The target is a PEBP family protein from Candidatus Berkelbacteria.

Target sequence: MKLVSSDFQNNGELPAKFTCDGEGIWPNLQWSEFPAETKSFTFYLYDPDAPSGNFIHWFLINIPKEIVEIKSDEKPTCDELSNSSGKVGWYPPCPPSGKHRYVFEIFALSVEKLNISEIKNKTDLSSYILDSAQIIGLYQRK

Starting minibinder sequence: QPLLIRILMAYLKERAKERARGNLKEIAREYRAILRILERMIERVERRGKGKKARQTAHMLFDMRQMVQKELAKVEAAQ

Predicted complex (target, then binder):
Amino acid sequence: MKLVSSDFQNNGELPAKFTCDGEGIWPNLQWSEFPAETKSFTFYLYDPDAPSGNFIHWFLINIPKEIVEIKSDEKPTCDELSNSSGKVGWYPPCPPSGKHRYVFEIFALSVEKLNISEIKNKTDLSSYILDSAQIIGLYQRK
Amino acid sequence: QPLLIRILMAYLKERAKERARGNLKEIAREYRAILRILERMIERVERRGKGKKARQTAHMLFDMRQMVQKELAKVEAAQ
């Protein structure tokens, strides 16, 4: 499975427009080379360098199998779960200090639908995951 | 790390030792009280705050809440 962006390179700098220092929109993301038996996708963006060790910025489940792209600032068909602000949706990268890794992850799942009430974090997905990919953006506030 | 984050980290480290010594009910009560305080601080910042400094403060508070929630979950699982 592969995950790429037209807006940044893996382990490259995440442009400020995708952060709290800019417009705060999300980048373009595209995935491919996933198993034929894939029934749905889950998307997860997190900051492992946050003090909590896992600040969740965006958590999308139930992305239909025919969708293979998240267009910049355009939400795909999905169910959005809570980010670490406690609200549903996108929370822009906004590191309090230092250069942080922002890990964008896509999971190909064996089931068409997850029950929203049963999914709190990505570890709840482990039995459904057929394949996964990630891309990492780096950002340090000026 | 911001000062408040460092203070909270030190506090949670000491409470983890007390969890091993078996005072789970008291520790859970402390964590829930801290979470209530953090929720009020978040509400205040989100109501009053605009701009870069307010976003930084909110982000710090969200991290702190998640740190305490993670530790509370360990205490609750041990009960």
């Amino acid at each position: 499975m592969k995950l790429v962006s037209s807006d940044f390179q893996n382990n490259g700098e995440l442009p400020a427009k995708f952060t709290c220092d800019g417009e705060g929109i999300w980048p373009n993301l595209q995935w491919s080379e996933f198993p034929a038996e894939t029934k749905s996708f889950t998307f997860y963006l997190y900051d492992p360098d946050a003090p909590s060790g896992n600040f969740i910025h965006w958590f999308l489940i139930n992305i239909p199998k025919e969708i293979v792209e998240i267009k910049s600032d355009e939400k795909p068909t999905c169910d959005e779960l809570s980010n670490s602000s406690g609200k549903v949706g996108w929370y822009p990268p906004c590191p309090p200090s230092g250069k942080h890794r922002y890990v964008f992850e896509i999971f190909a799942l064996s089931v068409e639908k997850l029950n929203i009430s049963e999914i709190k974090n990505k570890t709840d997905l482990s039995s459904y995951i057929l394949d996964s990919a990630q891309i990492i953006g780096l950002y340090q506030r000026k | 790390q911001p000062l408040l984050i460092r203070i909270l980290m030190a506090y949670l480290k000491e409470r983890a030792k007390e969890r091993a010594r078996g005072n789970l009910k008291e520790i859970a009560r402390e964590y829930r009280a801290i979470l209530r305080i953090l929720e009020r601080m978040i509400e205040r910042v989100e109501r009053r705050g605009k701009g870069k400094k307010a976003r930084q403060t909110a982000h710090m508070l969200f991290d702190m809440r998640q740190m305490v929630q993670k530790e509370l979950a360990k205490v609750e699982a041990a009960q």

All structures and binding outcomes described here are computed predictions, not experimental measurements.

## Variant 1: Arg65→Leu

Arg65→Leu, in the binder's third helix, is predicted to weaken binding greatly. In the starting design, our first template, Arg65 hydrogen-bonds to the backbone of the target's loop residues Ser84 and Ser85. Leucine is shorter and its side chain cannot donate hydrogen bonds, which probably explains the loss. The variant cannot be placed reliably on the target, and the template stays.

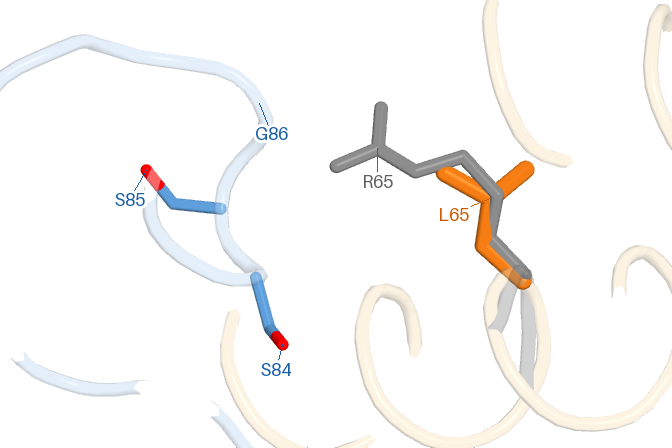
Arg65→Leu overlaid on the template's pose near Ser84, Ser85 and Gly86, with the old side chain in gray, the new in orange and target residues in blue. Only one of the repeated predictions is pictured each time, with dashes for its possible hydrogen bonds; some don't hold up in repeat predictions, and the text doesn't count them.

## Variant 2: Arg65→Lys

With Arg65→Lys, the design is expected to be a much weaker binder. Lysine keeps the positive charge, yet no dependable pose emerges. Charge alone therefore seems insufficient: the target's backbone at Ser84 and Ser85 may need the reach and the broad array of hydrogen-bond donors that arginine offers. Arg65 is retained.

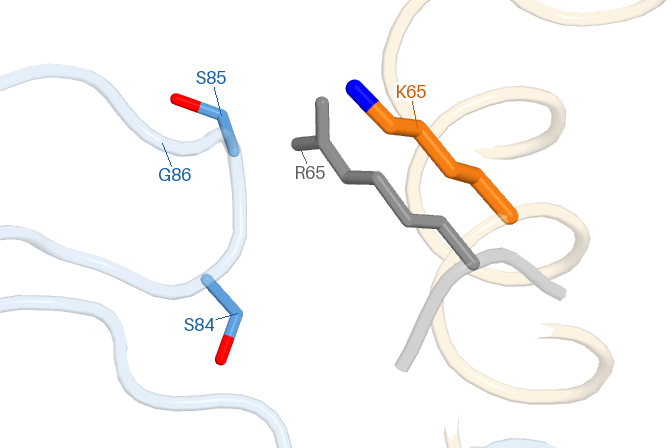
Arg65→Lys beside target residues Ser84, Ser85 and Gly86.

## Variant 3: Ile5→Ala and Met67→Thr

The pair Ile5→Ala and Met67→Thr gives a poorer predicted binder. In the template, Ile5 on the first helix and Met67 on the third both rest against the target's Pro51, and Met67 also touches Ser52. Smaller side chains plausibly leave the nonpolar proline ring less well covered. The variant's pose is uncertain, neither mutation can be blamed alone, and both are dropped.

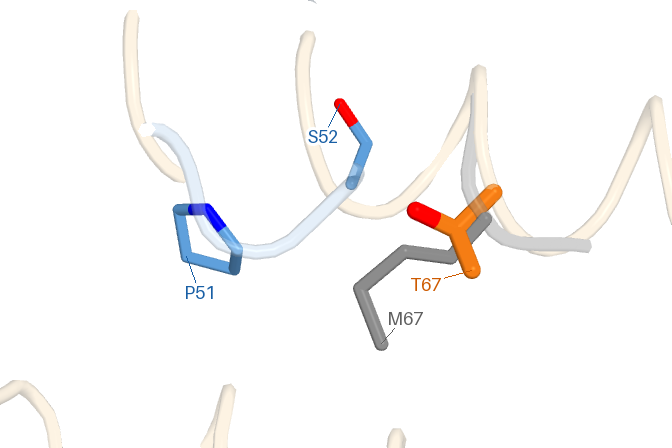
Met67→Thr with target residues Pro51 and Ser52.

## Variant 4: Asp63→Pro

Asp63→Pro is predicted to be deleterious. The binder's Asp63 lies against the target's Pro51 and Phe55 and hydrogen-bonds to Ser52. Proline cannot supply that bond, and it lacks the backbone NH that a helix needs, so it may also distort the third helix. No clear binding arrangement is found, and the template is unchanged.

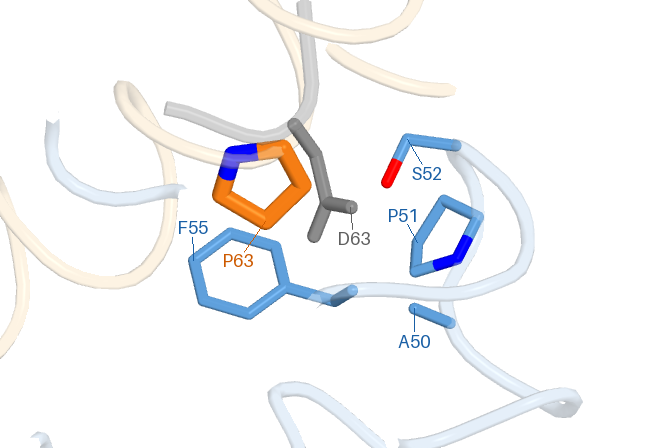
Asp63→Pro among target residues Ala50, Pro51, Ser52 and Phe55.

## Variant 5: Gln56→Tyr

Gln56→Tyr, also in the third helix, is predicted to strengthen binding. The glutamine only grazes the target's Arg141. Tyrosine lies against Cys20, Cys94, Pro95 and Arg141 and hydrogen-bonds to Asp21, while the binder's neighboring Arg55 gains packing against Cys20.

An aromatic ring with a hydroxyl at its tip seems well suited to these loops, where nonpolar surface lies beside an acidic residue. This variant becomes the template.

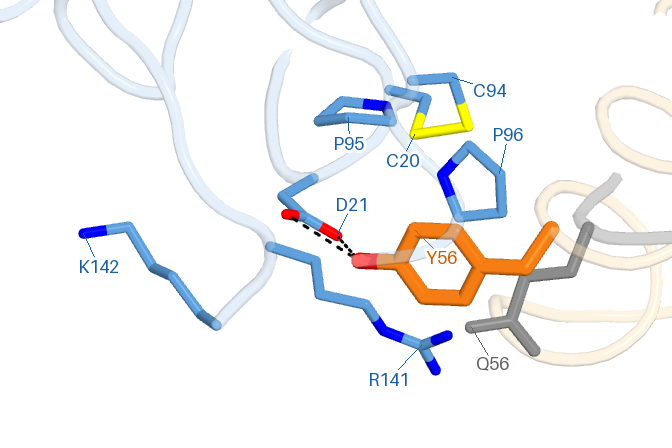
Gln56→Tyr with target residues Cys20, Asp21, Cys94, Pro95, Pro96, Arg141 and Lys142.

## Variant 6: Glu46→Tyr

Glu46→Tyr makes a far poorer predicted binder. From the binder's second helix, Glu46 forms a salt bridge with the target's Lys87. Tyrosine removes the negative charge and adds bulk, and the model no longer settles on a trustworthy pose. The likely lesson is that this lysine is better served by an acidic partner, so Glu46 stays.

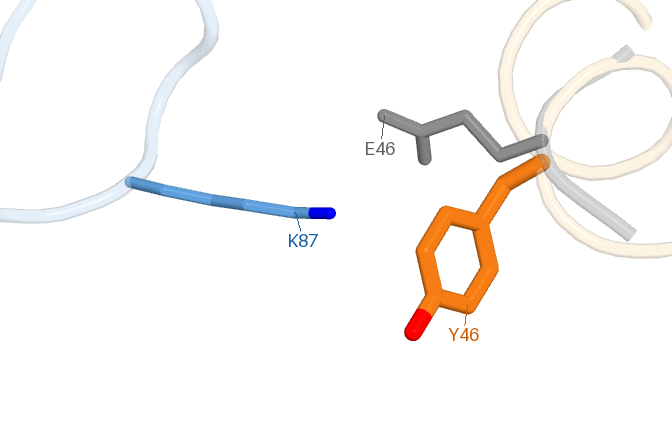
Glu46→Tyr overlaid on the template's pose, next to the target's Lys87.

## Variant 7: His59→Gln and Phe62→Leu

Together, His59→Gln and Phe62→Leu are predicted to weaken binding severely. The template's His59 contacts the target's Phe55, Tyr91, Cys94 and Pro96 and hydrogen-bonds to the Cys94 backbone. One helical turn along, Phe62 meets Phe55, Ser85 and Tyr91.

Removing both rings may leave too little packing against the target's aromatic residues. The resulting pose is unreliable, and the separate effects are unknown. The pair is not carried forward.

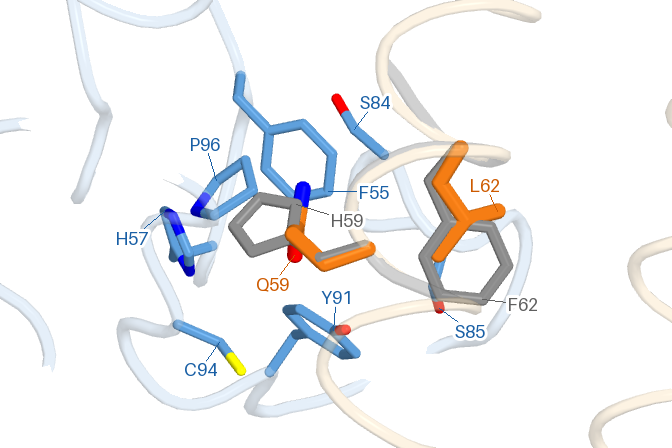
His59→Gln and Phe62→Leu overlaid on the template's pose, with target residues Phe55, His57, Ser84, Ser85, Tyr91, Cys94 and Pro96.

## Variant 8: Leu24→Pro and His59→Gln

A design carrying Leu24→Pro and His59→Gln is expected to be a weaker binder. Gln59 still touches the target's Phe55 and Pro96, but it trades packing against Tyr91 for a hydrogen bond and loses Cys94. Other contacts shift: the binder's Met60 reaches Pro96, for example, while Met9 leaves Pro51.

Position 24 makes no lasting contact with the target as either residue, although proline could disturb the second helix. Either mutation may therefore contribute, and neither is kept.

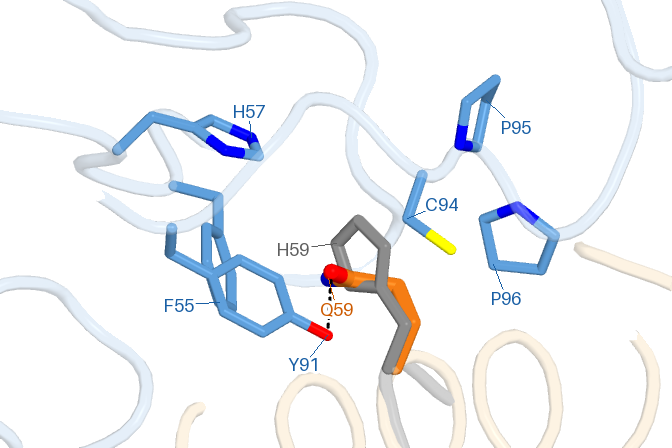
His59→Gln with target residues Phe55, His57, Tyr91, Cys94, Pro95 and Pro96.

## Variant 9: Phe62→Pro and Asp63→Leu

Combining Phe62→Pro with Asp63→Leu is predicted to be highly deleterious. In the template, these neighbors flank the target's Phe55, with Phe62 also against Ser85 and Tyr91, and Asp63 against Pro51. Proline removes a large side chain and may bend the main binding helix. With no credible pose and both mutations present, we cannot judge leucine at position 63 by itself. The template stands.

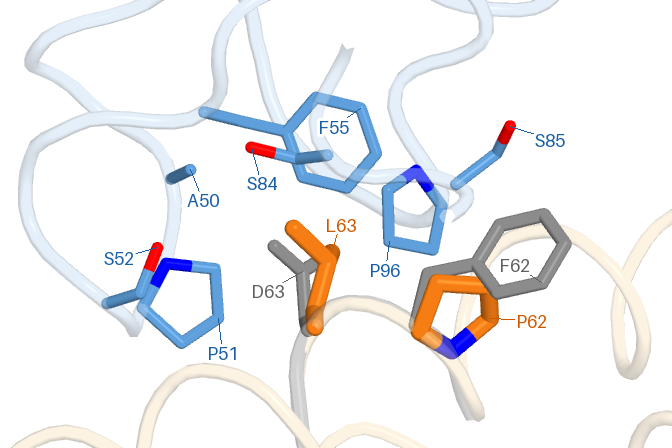
Phe62→Pro and Asp63→Leu overlaid on the template's pose, with target residues Ala50, Pro51, Ser52, Phe55, Ser84, Ser85 and Pro96.

## Variant 10: His59→Met

His59→Met yields a better predicted binder. Methionine gives up the hydrogen bond to the target's Cys94 backbone, but keeps the packing against Phe55, Tyr91, Cys94 and Pro96 and also reaches His57. Elsewhere in the binder, Tyr56 gains packing against Asp21 and Pro96, while Asp63 loses touch with Phe55.

This largely nonpolar site seems to value a flexible, hydrophobic side chain more than a hydrogen bond. That reading also fits the poorer predictions for both variants containing polar Gln59. Met59 joins the template.

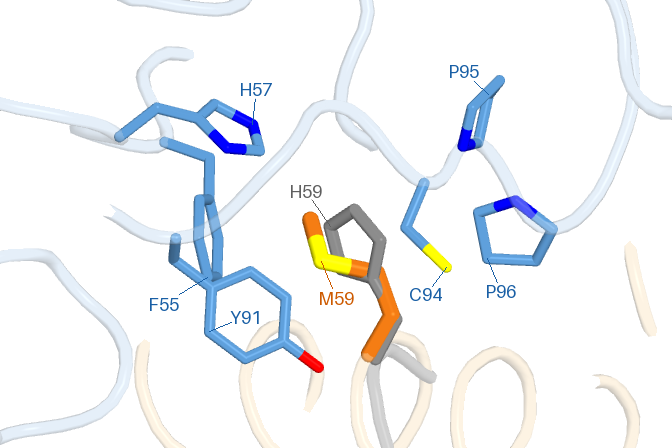
His59→Met with target residues Phe55, His57, Tyr91, Cys94, Pro95 and Pro96.

## Variant 11: Arg65→Val and Met67→Arg

Arg65→Val with Met67→Arg is expected to give a much weaker binder. Valine cannot reproduce the hydrogen bond from Arg65 to the target's Ser85 backbone, and arginine brings a charge where Met67 rests on Pro51 and Ser52. The variant has no well-defined pose. Given variants 1 and 2, losing Arg65 could be explanation enough, so we learn little about Arg67. Both mutations are discarded.

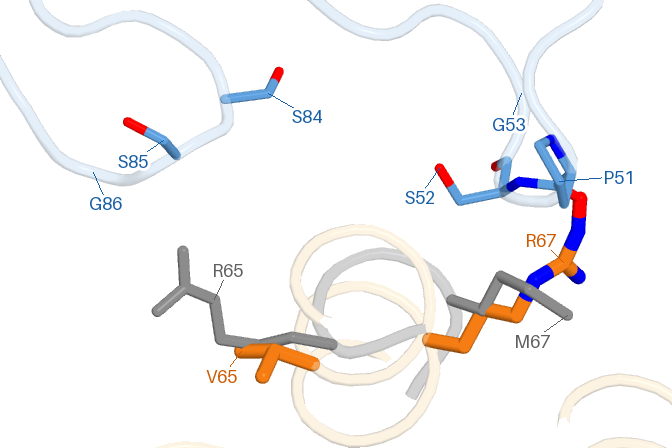
Arg65→Val and Met67→Arg with target residues Pro51, Ser52, Gly53, Ser84, Ser85 and Gly86.

## Variant 12: Phe62→Leu and Asp63→Phe

The double mutation Phe62→Leu and Asp63→Phe is predicted to be beneficial. Leu62 keeps the phenylalanine's partners on the target: Phe55, Ser85 and Tyr91. Where Asp63 touched Pro51 and hydrogen-bonded to Ser52, Phe63 spreads across Ala50, Pro51, Phe55, Pro96 and His100. The binder's Gln66 also gains contact with Phe55, although Tyr56 loses its packing against Asp21 and Met59 leaves His57.

Filling a mostly nonpolar site in place of a carboxylate is a plausible source of the gain, but neither mutation is tested alone. Leu62, part of the poorer predicted binder in variant 7, is evidently tolerated in these surroundings. Both mutations enter the template.

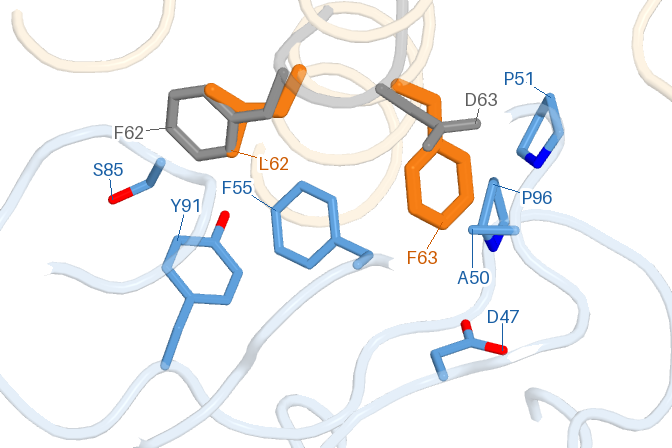
Phe62→Leu and Asp63→Phe with target residues Asp47, Ala50, Pro51, Phe55, Ser85, Tyr91 and Pro96.

## Variant 13: Arg55→Lys

Arg55→Lys is predicted to be roughly neutral. Lysine still lies against the target's Cys20 but loses the hydrogen bond to its backbone. New contacts may compensate: the binder's Lys52 hydrogen-bonds to the Asp21 backbone, Tyr56 packs against Asp21 again, and Met59 regains His57. The same exchange that is so costly in the prediction at position 65 matters little here. With no clear gain, the template keeps Arg55.

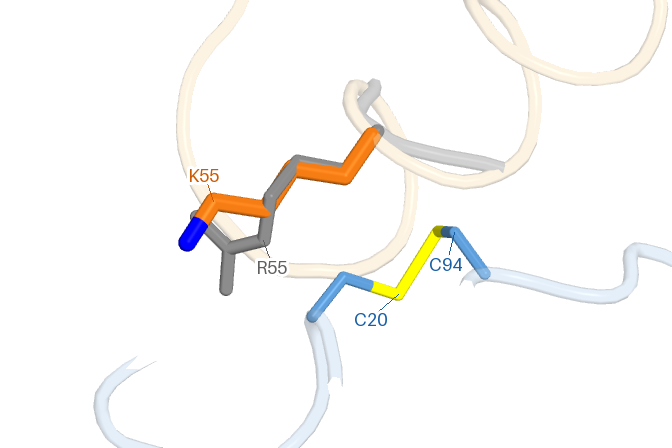
Arg55→Lys beside target residues Cys20 and Cys94.

## Variant 14: Tyr56→Gln

The reversion Tyr56→Gln is predicted to weaken binding. Glutamine touches the target's Pro96 and Arg141 and hydrogen-bonds to the Pro96 backbone. It forfeits, however, the tyrosine's packing against Cys20, Cys94 and Pro95 and its hydrogen bond to Asp21. This mirrors variant 5 and suggests that the ring's broad coverage still matters after the neighboring mutations. Tyr56 remains.

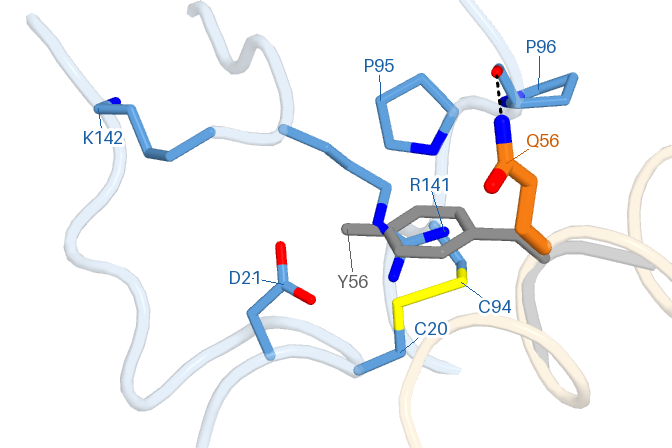
Tyr56→Gln with target residues Cys20, Asp21, Cys94, Pro95, Pro96, Arg141 and Lys142.

## Variant 15: Met67→Phe

With Met67→Phe, the design is a poorer predicted binder. Met67 rests on the target's Pro51, and its backbone hydrogen-bonds to Ser52. Phe67 merely packs against Ser52, and the binder's Ile5 also loses Pro51, although Tyr56 gains packing against Asp21. A rigid ring may fit around the proline less readily than flexible methionine does, so hydrophobicity alone seems insufficient. The template keeps Met67.

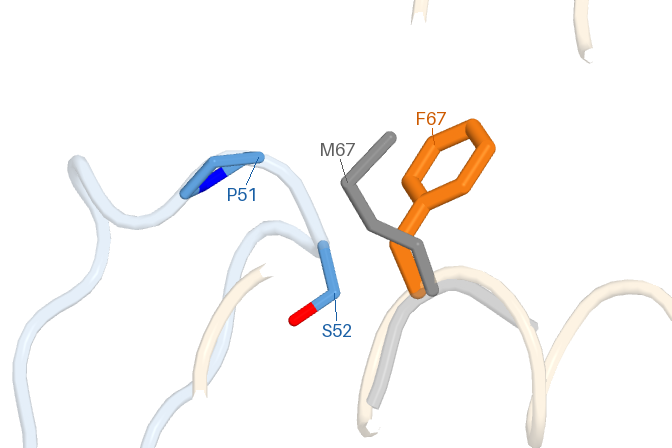
Met67→Phe with target residues Pro51 and Ser52.

## Variant 16: Phe63→Met

Phe63→Met leaves predicted binding about the same. Methionine covers the target's Ala50, Pro51, Phe55 and Pro96 but not His100. Elsewhere, the binder's Met9 loses Pro51 and Tyr56 gains packing against Asp21. The site appears to accept a large nonpolar side chain whether or not it is aromatic. Phe63 stays in the template.

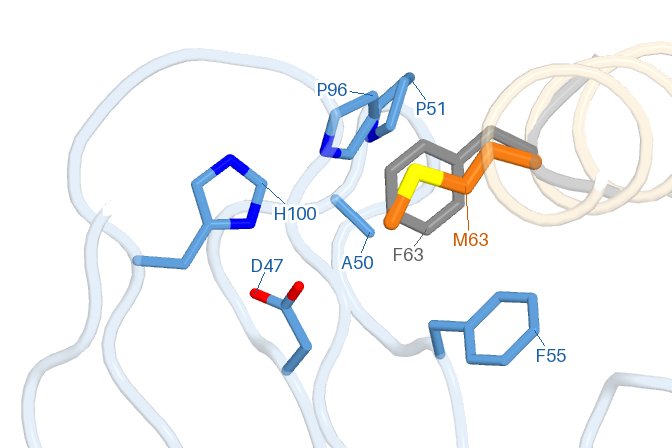
Phe63→Met with target residues Asp47, Ala50, Pro51, Phe55, Pro96 and His100.

## The final design and its interface

The best design overall is variant 12, which carries Gln56→Tyr, His59→Met, Phe62→Leu and Asp63→Phe. It is expected to be a much stronger binder than the starting design, and its interface is predicted with confidence.

Final sequence: QPLLIRILMAYLKERAKERARGNLKEIAREYRAILRILERMIERVERRGKGKKARYTAMMLLFMRQMVQKELAKVEAAQ

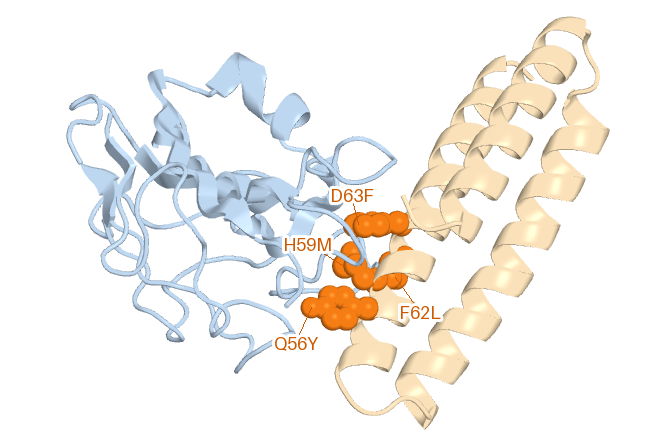
The final complex, with the target in pale blue, the binder in pale orange and the side chains that differ from the start as orange spheres.

The predictions favor a binder whose third helix lays nonpolar side chains over the target's Phe55, Tyr91, Pro51 and Pro96: methionine at 59, leucine at 62, and phenylalanine or methionine at 63. Tyrosine at 56 extends this coverage to Cys20 and Pro95 while hydrogen-bonding to Asp21. Methionine is the preferred residue among those tried at 67, where it joins Ile5 and Met9 around Pro51.

Around this core, the predictions favor specific polar partners: Arg65 for the Ser85 backbone and Glu46 for Lys87. Position 55 accepts arginine or lysine. The binder's Gln66 hydrogen-bonds to Ser84 and the Asn54 backbone, though no variant tests its importance.

The predictions argue against replacing Arg65, even with lysine, removing the Glu46 salt bridge, or putting glutamine at 56 or phenylalanine at 67. Proline within the binding helix also looks unfavorable. So do glutamine at 59 and smaller side chains around Pro51, though these are tested only in paired mutations.